# Nanobody variants against a stress-response A/B barrel protein

The target is a stress-response A/B barrel domain-containing protein from Sordariomycetes.

Target sequence: MPIFHAVLFKLKSGVSEAQLAELRAAGEGMLGAIPGLQSFHMGPPVPSTAHRAQGFNMAIMTIIDTEENLLAYAGHPAHLKVHNLRLPLCDETVVYDLEI

Starting nanobody, numbered sequentially along the chain: ELQLVESGGGLVQAGGSLTVSCAASGSSITNADMGWSRQAPGKERELVALILISGRAIYADTVKGRFTISRDNAKNTLYLQMNSLKPEDTAMYYCAAEDLQPGTGIYKNYWGQGTQVTVSG

Structure prediction before any mutation:
């Protein structure tokens, strides 16, 4: 069963467009490198409903084909690069995984 | 509020060993994913090791087999044992935490100030 892996985060004030571009590029670089990773999406909440996002102002969302591959994804070098780039940019993170 | 203070850095000869520590205060690290990152001058910061709440340890390929991450929840301290050190390991080493907030599913991120490790050839 594929897993929709949603990671919402609160970006620190002063995070630059260049920092976000670097993070996005690293995330897109996971496609084709990480077994079972089917999609990668990064973006802010849609403006018309952003007031419901509880202050979370950026998200990374992926689809991974199995729970086994989701667990392996966490330790993959390409994901560790994304994690290393994301961690200093944000104050809070929420993770929500669901089967689709 | 979780506060992180690294210590134990210093000058060491190539082939030598060194342990760096990260003392946490303000709250327990029991509910945190903890990690070490490093940054050499003019280089990008890189993740060195991560230890999850579950106890699973994950290492960058460049240090695998040489470095060991561990935590002591009773002492509220994270460790990085570095063996077979190389000049390329010279960097500022930063402790990081993603601390799970009870009952919410939200992680708050914390960083230390870093400790310098210098490996001479």
């Amino acid at each position: 069963m594929p897993i929709f892996h949603a990671v919402l985060f609160k970006l620190k004030s002063g995070v630059s467009e260049a920092q976000l571009a670097e993070l996005r590029a690293a995330g897109e670089g996971m496609l084709g490198a990480i077994p079972g990773l089917q999609s990668f999406h990064m973006g802010p909440p849609v403006p018309s409903t952003a007031h419901r996002a509880q202050g979370f102002n950026m998200a990374i969302m992926t689809i991974i084909d199995t729970e086994e591959n989701l667990l392996a994804y966490a330790g993959h070098p390409a994901h560790l690069k994304v994690h290393n780039l994301r961690l200093p940019l944000c104050d809070e993170t929420v993770v929500y995984d669901l089967e689709i | 509020e979780l506060q992180l203070v690294e210590s134990g850095g210093g000058l060491v000869q190539a082939g030598g060993s060194l342990t760096v520590s990260c003392a946490a205060s303000g709250s327990s690290i029991t509910n945190a994913d903890m990690g070490w990152s490093r940054q050499a001058p003019g280089k990008e910061r890189e993740l060195v090791a991560l230890i999850l709440i579950s106890g699973r340890a994950i290492y960058a390929d460049t240090v695998k087999g040489r470095f060991t991450i561990s935590r002591d929840n009773a002492k509220n301290t994270l460790y990085l044992q570095m063996n077979s050190l190389k000049p390329e390991d010279t960097a500022m080493y930063y402790c990081a935490a993603e601390d799970l907030q009870p009952g919410t599913g939200i992680y708050k991120n914390y960083w230390g100030q870093g400790t310098q490790v210098t490996v001479s050839g």

All structures and effects on binding described here are computed, not measured.

## CDR2 positions 58 and 50

The first step puts tyrosine in place of Ile58 in the binder. The starting design, which serves as the parent, has no reliably modelled position on the target, so no contacts can be assigned to the isoleucine. The variant scores about level with the parent and is not kept. The larger, aromatic side chain leaves the docking just as uncertain.

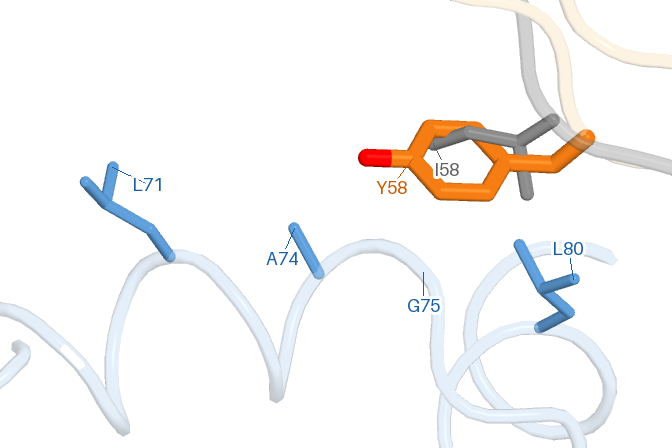
Tyrosine (orange) in place of binder Ile58 (gray), with target Leu71, Ala74, Gly75 and Leu80 in blue. In every panel, a dashed line is a polar contact in that particular model; the text goes by what most predictions agree on, which may be fewer bonds.

The next edit is glutamate in place of the same Ile58. This variant is a poorer predicted binder, and isoleucine stays. A negative charge may be unwelcome here, but neither model is dependable enough to show why.

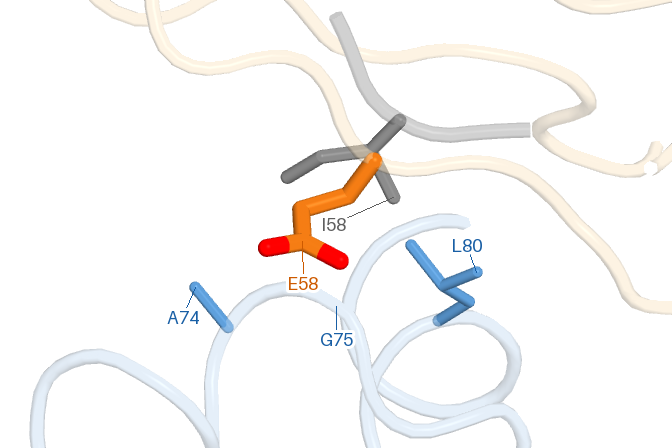
Glutamate in place of binder Ile58, with target Ala74, Gly75 and Leu80.

Asparagine in place of Leu50 swaps a hydrophobic side chain, whose partners are likewise unknown, for a polar one of similar size. The variant underperforms in silico and is set aside. Its placement is also unresolved, so contacts cannot explain the loss.

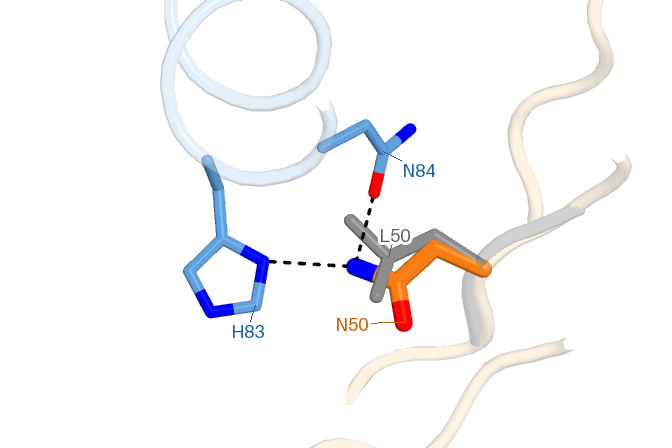
Asparagine in place of binder Leu50, with the parent laid onto the variant's pose and target His83 and Asn84 shown.

## CDR3 positions 96 and 108, and CDR2 position 56

At the base of CDR3, phenylalanine goes in place of Ala96, which has no assignable contacts in the parent. The modelled interaction gets far stronger, and this variant becomes the parent. The complex now has a well-defined arrangement, with Phe96 resting against Leu87 on a target helix. The ring probably fills a hydrophobic space that a methyl group cannot span.

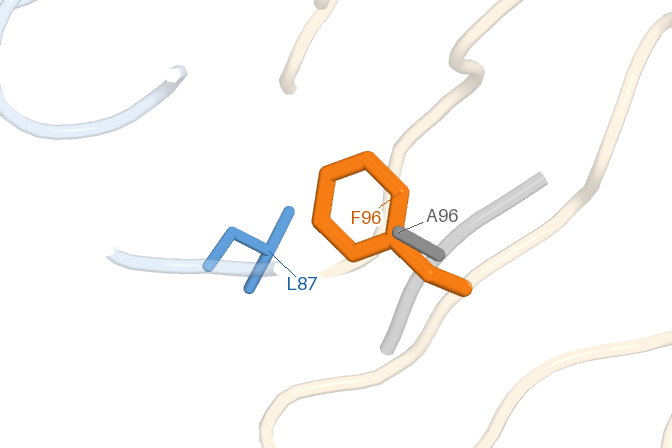
Phenylalanine in place of binder Ala96, with target Leu87.

The following step puts arginine in place of Lys108, which lies against Glu92 on a target strand. Predicted binding is essentially unchanged, and lysine is retained. Arginine keeps the packing and adds a salt bridge to Glu92. The lack of benefit suggests that either long, positive side chain serves, perhaps because the ion pair only just repays the cost of shedding water.

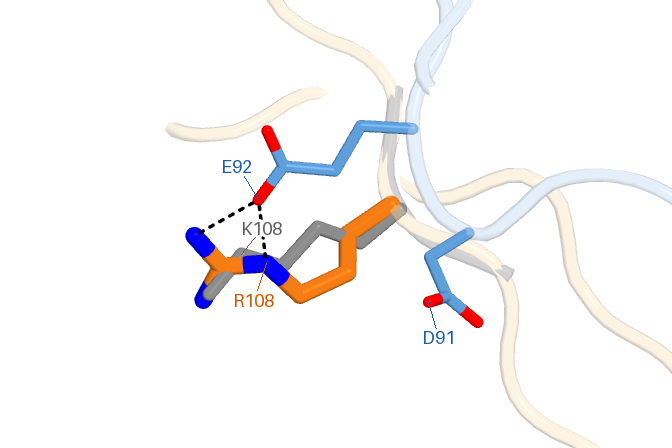
Arginine in place of binder Lys108, with target Asp91 and Glu92.

In CDR2, tryptophan is tried in place of Arg56, which hydrogen bonds to the backbone of target Leu71. The variant scores far below the parent. Tryptophan leans on target Leu71 and Ala74 without making that bond, while the backbone of binder Arg45 gains a hydrogen bond to target Asn84. These additions apparently cannot replace the polar contact of the flexible arginine.

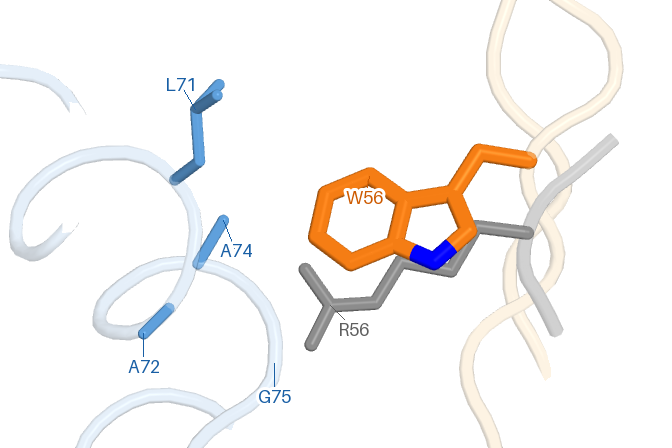
Tryptophan in place of binder Arg56, with target Leu71, Ala72, Ala74 and Gly75.

## CDR3 against the target's helix and strand

Leucine in place of Glu98 alters a binder residue with several roles: it hydrogen bonds to target His83, forms a salt bridge with Arg86 and touches Leu87. The result is a far poorer predicted binder. It no longer docks in a dependable way, plausibly because leucine offers similar bulk but neither polar interaction.

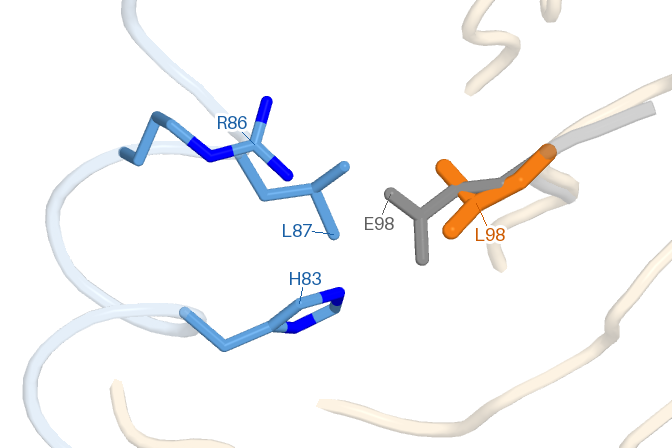
Leucine in place of binder Glu98, with target His83, Arg86 and Leu87.

Glycine in place of Glu98 removes the side chain that meets target His83, Arg86 and Leu87. This variant is predicted to bind far worse than the parent. Its position is again uncertain. Loss of the glutamate's contacts is the likely cause, and added backbone flexibility may contribute.

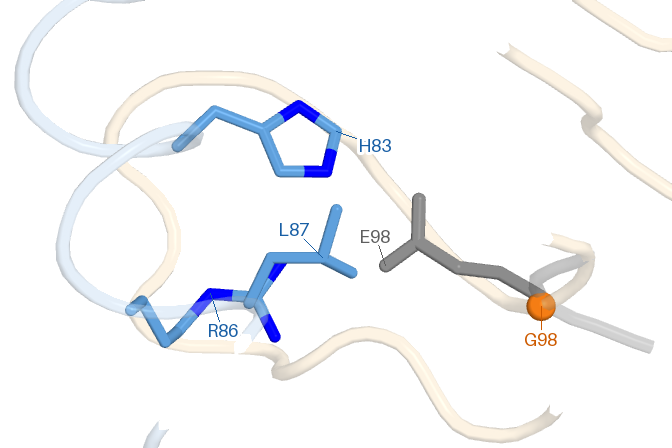
Glycine in place of binder Glu98, with the variant laid onto the parent's pose and target His83, Arg86 and Leu87 shown.

Further along CDR3, threonine goes in place of Tyr107, whose backbone hydrogen bonds to the backbone of Thr93 in the target strand. The two designs perform about equally in silico, so the parent stands. The backbone bond persists, although binder Leu50 loses contact with target His83. The aromatic ring seems dispensable, as fits a residue that engages through its main chain.

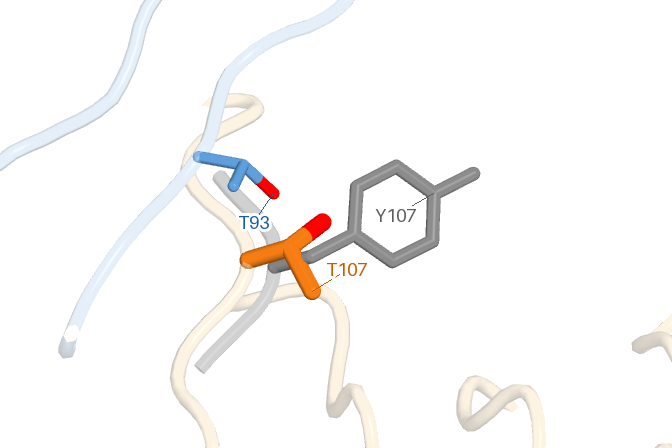
Threonine in place of binder Tyr107, with target Thr93.

Asparagine in place of Lys108 puts a shorter, neutral side chain where the lysine lies along target Glu92. The modelled interaction gets far weaker. No trustworthy arrangement of the complex remains. Since arginine is tolerated, this position probably needs length, positive charge or both beside the acidic target residue.

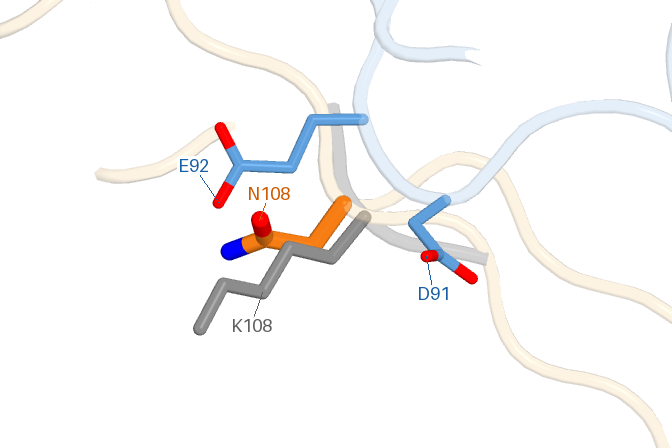
Asparagine in place of binder Lys108, with target Asp91 and Glu92.

Lysine in place of Glu98 reverses the charge that pairs with target Arg86, on the side chain that also contacts His83 and Leu87. The variant scores below the parent. Lysine still hydrogen bonds to His83 and touches Leu87, but it brings a positive charge close to Arg86, and binder Leu47 and Leu50 both lose their packing against His83. The surviving hydrogen bond may explain why lysine costs less than leucine or glycine does in this parent.

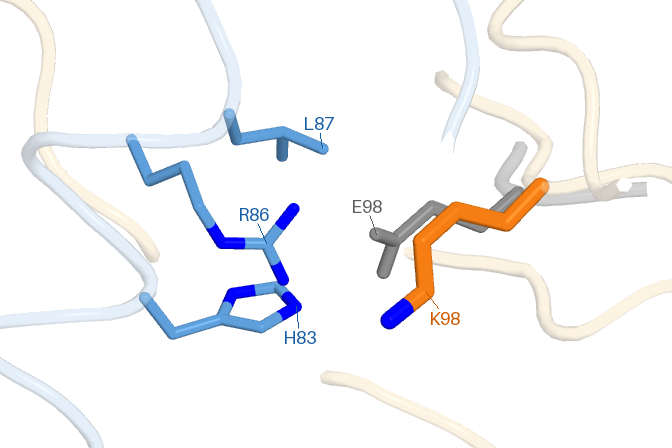
Lysine in place of binder Glu98, with target His83, Arg86 and Leu87.

The next step tries alanine in place of Tyr107, the main-chain partner of target Thr93. This variant outperforms the parent in silico, and Ala107 is carried forward with Phe96. The backbone hydrogen bond is the same as before, so the contacts do not explain the gain. A very small side chain may let the backbones settle together more easily than either tyrosine or branched threonine does.

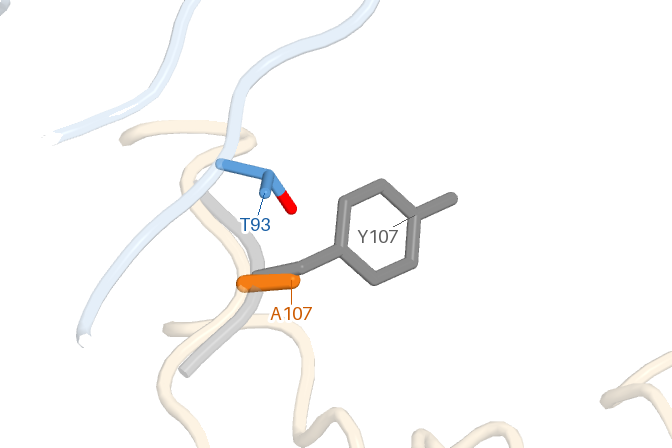
Alanine in place of binder Tyr107, with target Thr93.

## CDR2 beside target Leu71

On the new parent, isoleucine goes in place of Arg56, the hydrogen-bond donor to the backbone of target Leu71. The variant is predicted to bind far worse and is dropped. It cannot be placed on the target with confidence. Two differently shaped hydrophobic residues have now fared badly here, which points to a need for arginine's reach and polar tip.

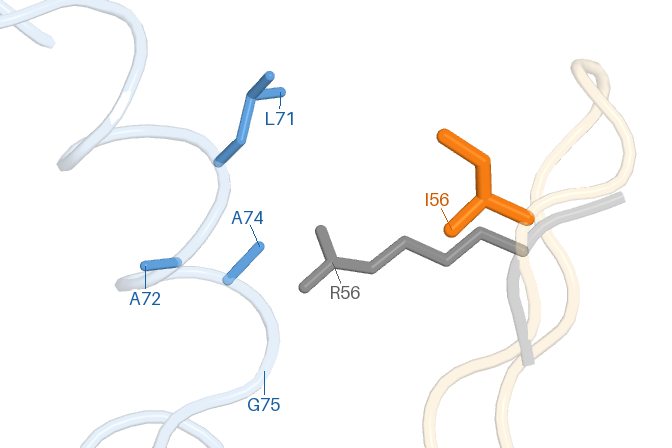
Isoleucine in place of binder Arg56, with target Leu71, Ala72, Ala74 and Gly75.

## CDR3 positions 106, 105 and 98

Histidine in place of Ile106 changes a binder residue that nestles against Phe56, in a target loop, and Glu92, in the strand. The modelled interaction gets weaker. Yet histidine keeps both contacts, reaches target Val94 and hydrogen bonds to Glu92, while binder Gly105 gains a main-chain hydrogen bond with target Val95. The contacts alone do not account for the decline, though partly burying a polar ring may cost more than the new bonds return.

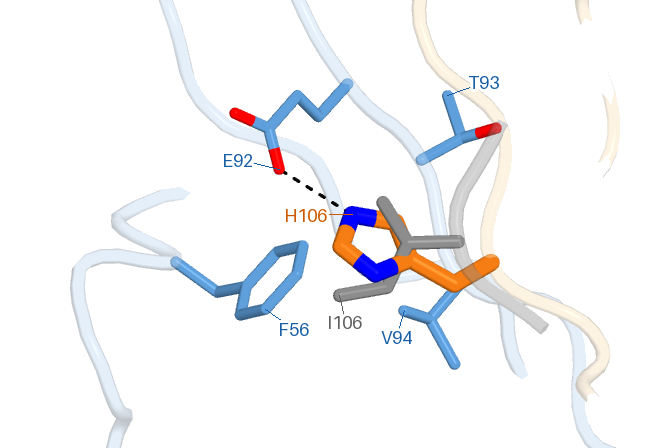
Histidine in place of binder Ile106, with target Phe56, Glu92, Thr93 and Val94.

Phenylalanine in place of Ile106 offers a larger, nonpolar ring to the same target partners, Phe56 and Glu92. It scores far below the parent, which keeps isoleucine. The model no longer settles on a reliable binding mode. Together with the histidine result, this suggests that the site prefers a compact aliphatic shape to a flat ring, and that hydrophobicity alone is insufficient.

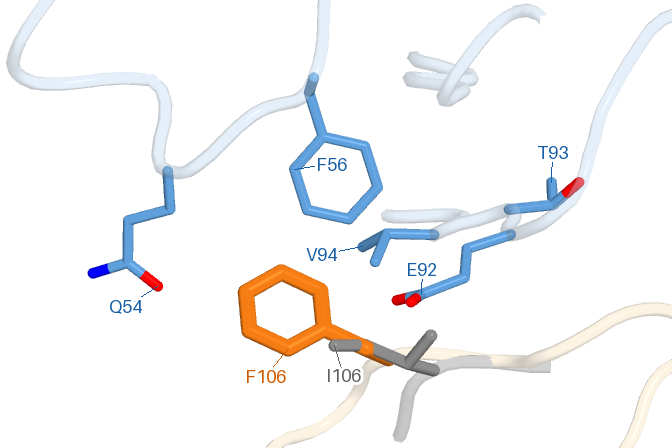
Phenylalanine in place of binder Ile106, with target Gln54, Phe56, Glu92, Thr93 and Val94.

One residue earlier, isoleucine goes in place of Gly105, which only grazes target Thr93 and Val94. The variant is a better predicted binder and becomes the parent. Ile105 packs against Val94, and the neighbouring Ile106 now does so too. The two isoleucines probably form a small hydrophobic cluster over this part of the strand, and replacing glycine may also steady the loop.

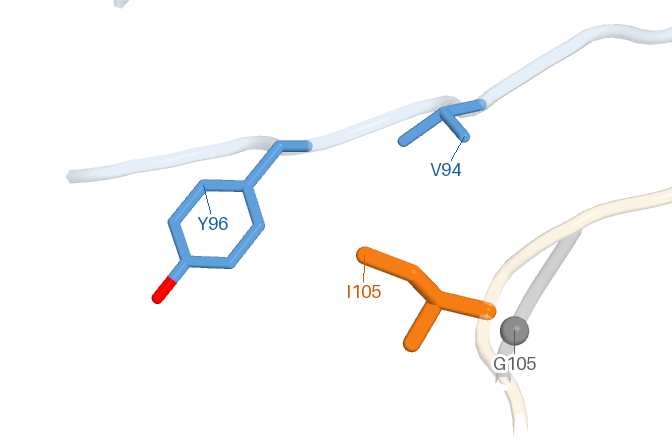
Isoleucine in place of binder Gly105, with target Val94 and Tyr96.

Leucine in place of Glu98 is then tested in this parent, where the glutamate still bonds to target His83 and Arg86 and touches Leu87. The variant underperforms in silico, and glutamate stays. This time the complex remains well defined, with leucine keeping only the Leu87 contact, so the missing polar bonds are the likely cost. Ala107 and Ile105 may make the penalty milder than before, but their contributions cannot be separated.

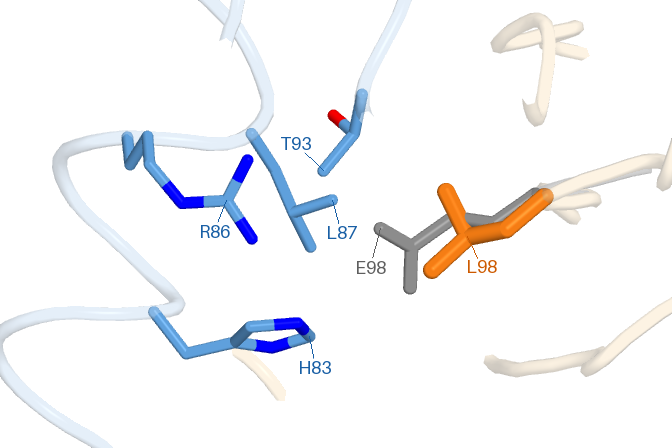
Leucine in place of binder Glu98, with target His83, Arg86, Leu87 and Thr93.

Threonine in place of Ile105 keeps a branched side chain at the contact with target Val94 but makes it smaller and more polar. This variant is predicted to bind worse than the parent. Threonine merely brushes target Thr93, Val94 and Val95. As with glycine, the likely shortfall is too little nonpolar bulk to cover the valine.

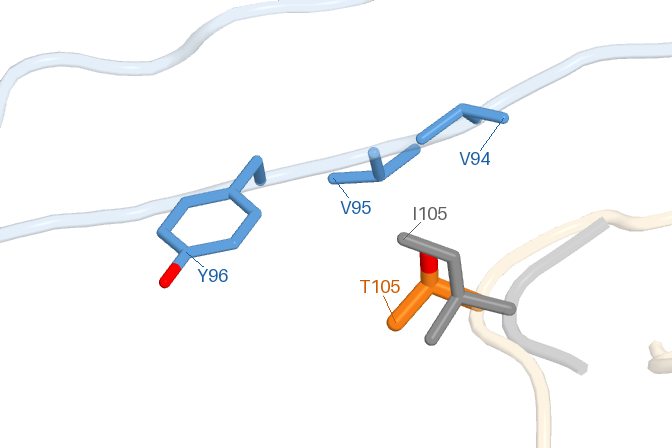
Threonine in place of binder Ile105, with target Val94, Val95 and Tyr96.

## The interface as a whole

The best design has phenylalanine in place of Ala96, isoleucine in place of Gly105 and alanine in place of Tyr107. It is a far better predicted binder than the start, and its interface is modelled with confidence.

Final sequence: ELQLVESGGGLVQAGGSLTVSCAASGSSITNADMGWSRQAPGKERELVALILISGRAIYADTVKGRFTISRDNAKNTLYLQMNSLKPEDTAMYYCFAEDLQPGTIIAKNYWGQGTQVTVSG

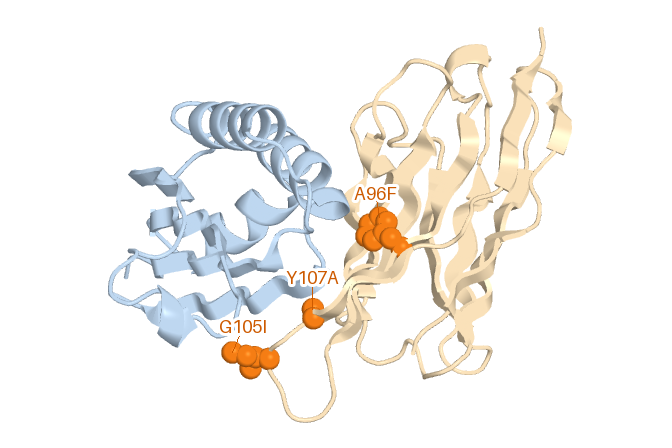
The final complex, with the target in pale blue, the binder in pale orange and the side chains that differ from the start as orange spheres.

On the target's helical surface, the predictions favor hydrophobic cover for Leu87 with polar contacts alongside. Binder Phe96 supplies that cover together with framework Trp111, while Glu98 complements target His83 and Arg86. Arg56 reaches the backbone of target Leu71. Binder Ile58 lies against target Gly75 and Leu80, and the framework residues Arg45 and Leu47 hydrogen bond through their backbones to target Asn84, although no step tests these residues in a well-defined complex.

Along the target's strand, the predictions favor main-chain pairing, through binder Ala107 with Thr93 and the untested Asn109 with Asp91. Around that pairing, they favor branched aliphatic side chains at binder positions 105 and 106 over target Val94 and Phe56, a small residue at 107, and a long, positive one at 108 beside target Glu92.

The binder changes they disfavor are hydrophobic replacements for Arg56, loss or reversal of the charge at 98, rings at 106, glycine or threonine at 105, a short neutral residue at 108, and a side chain as small as alanine at 96.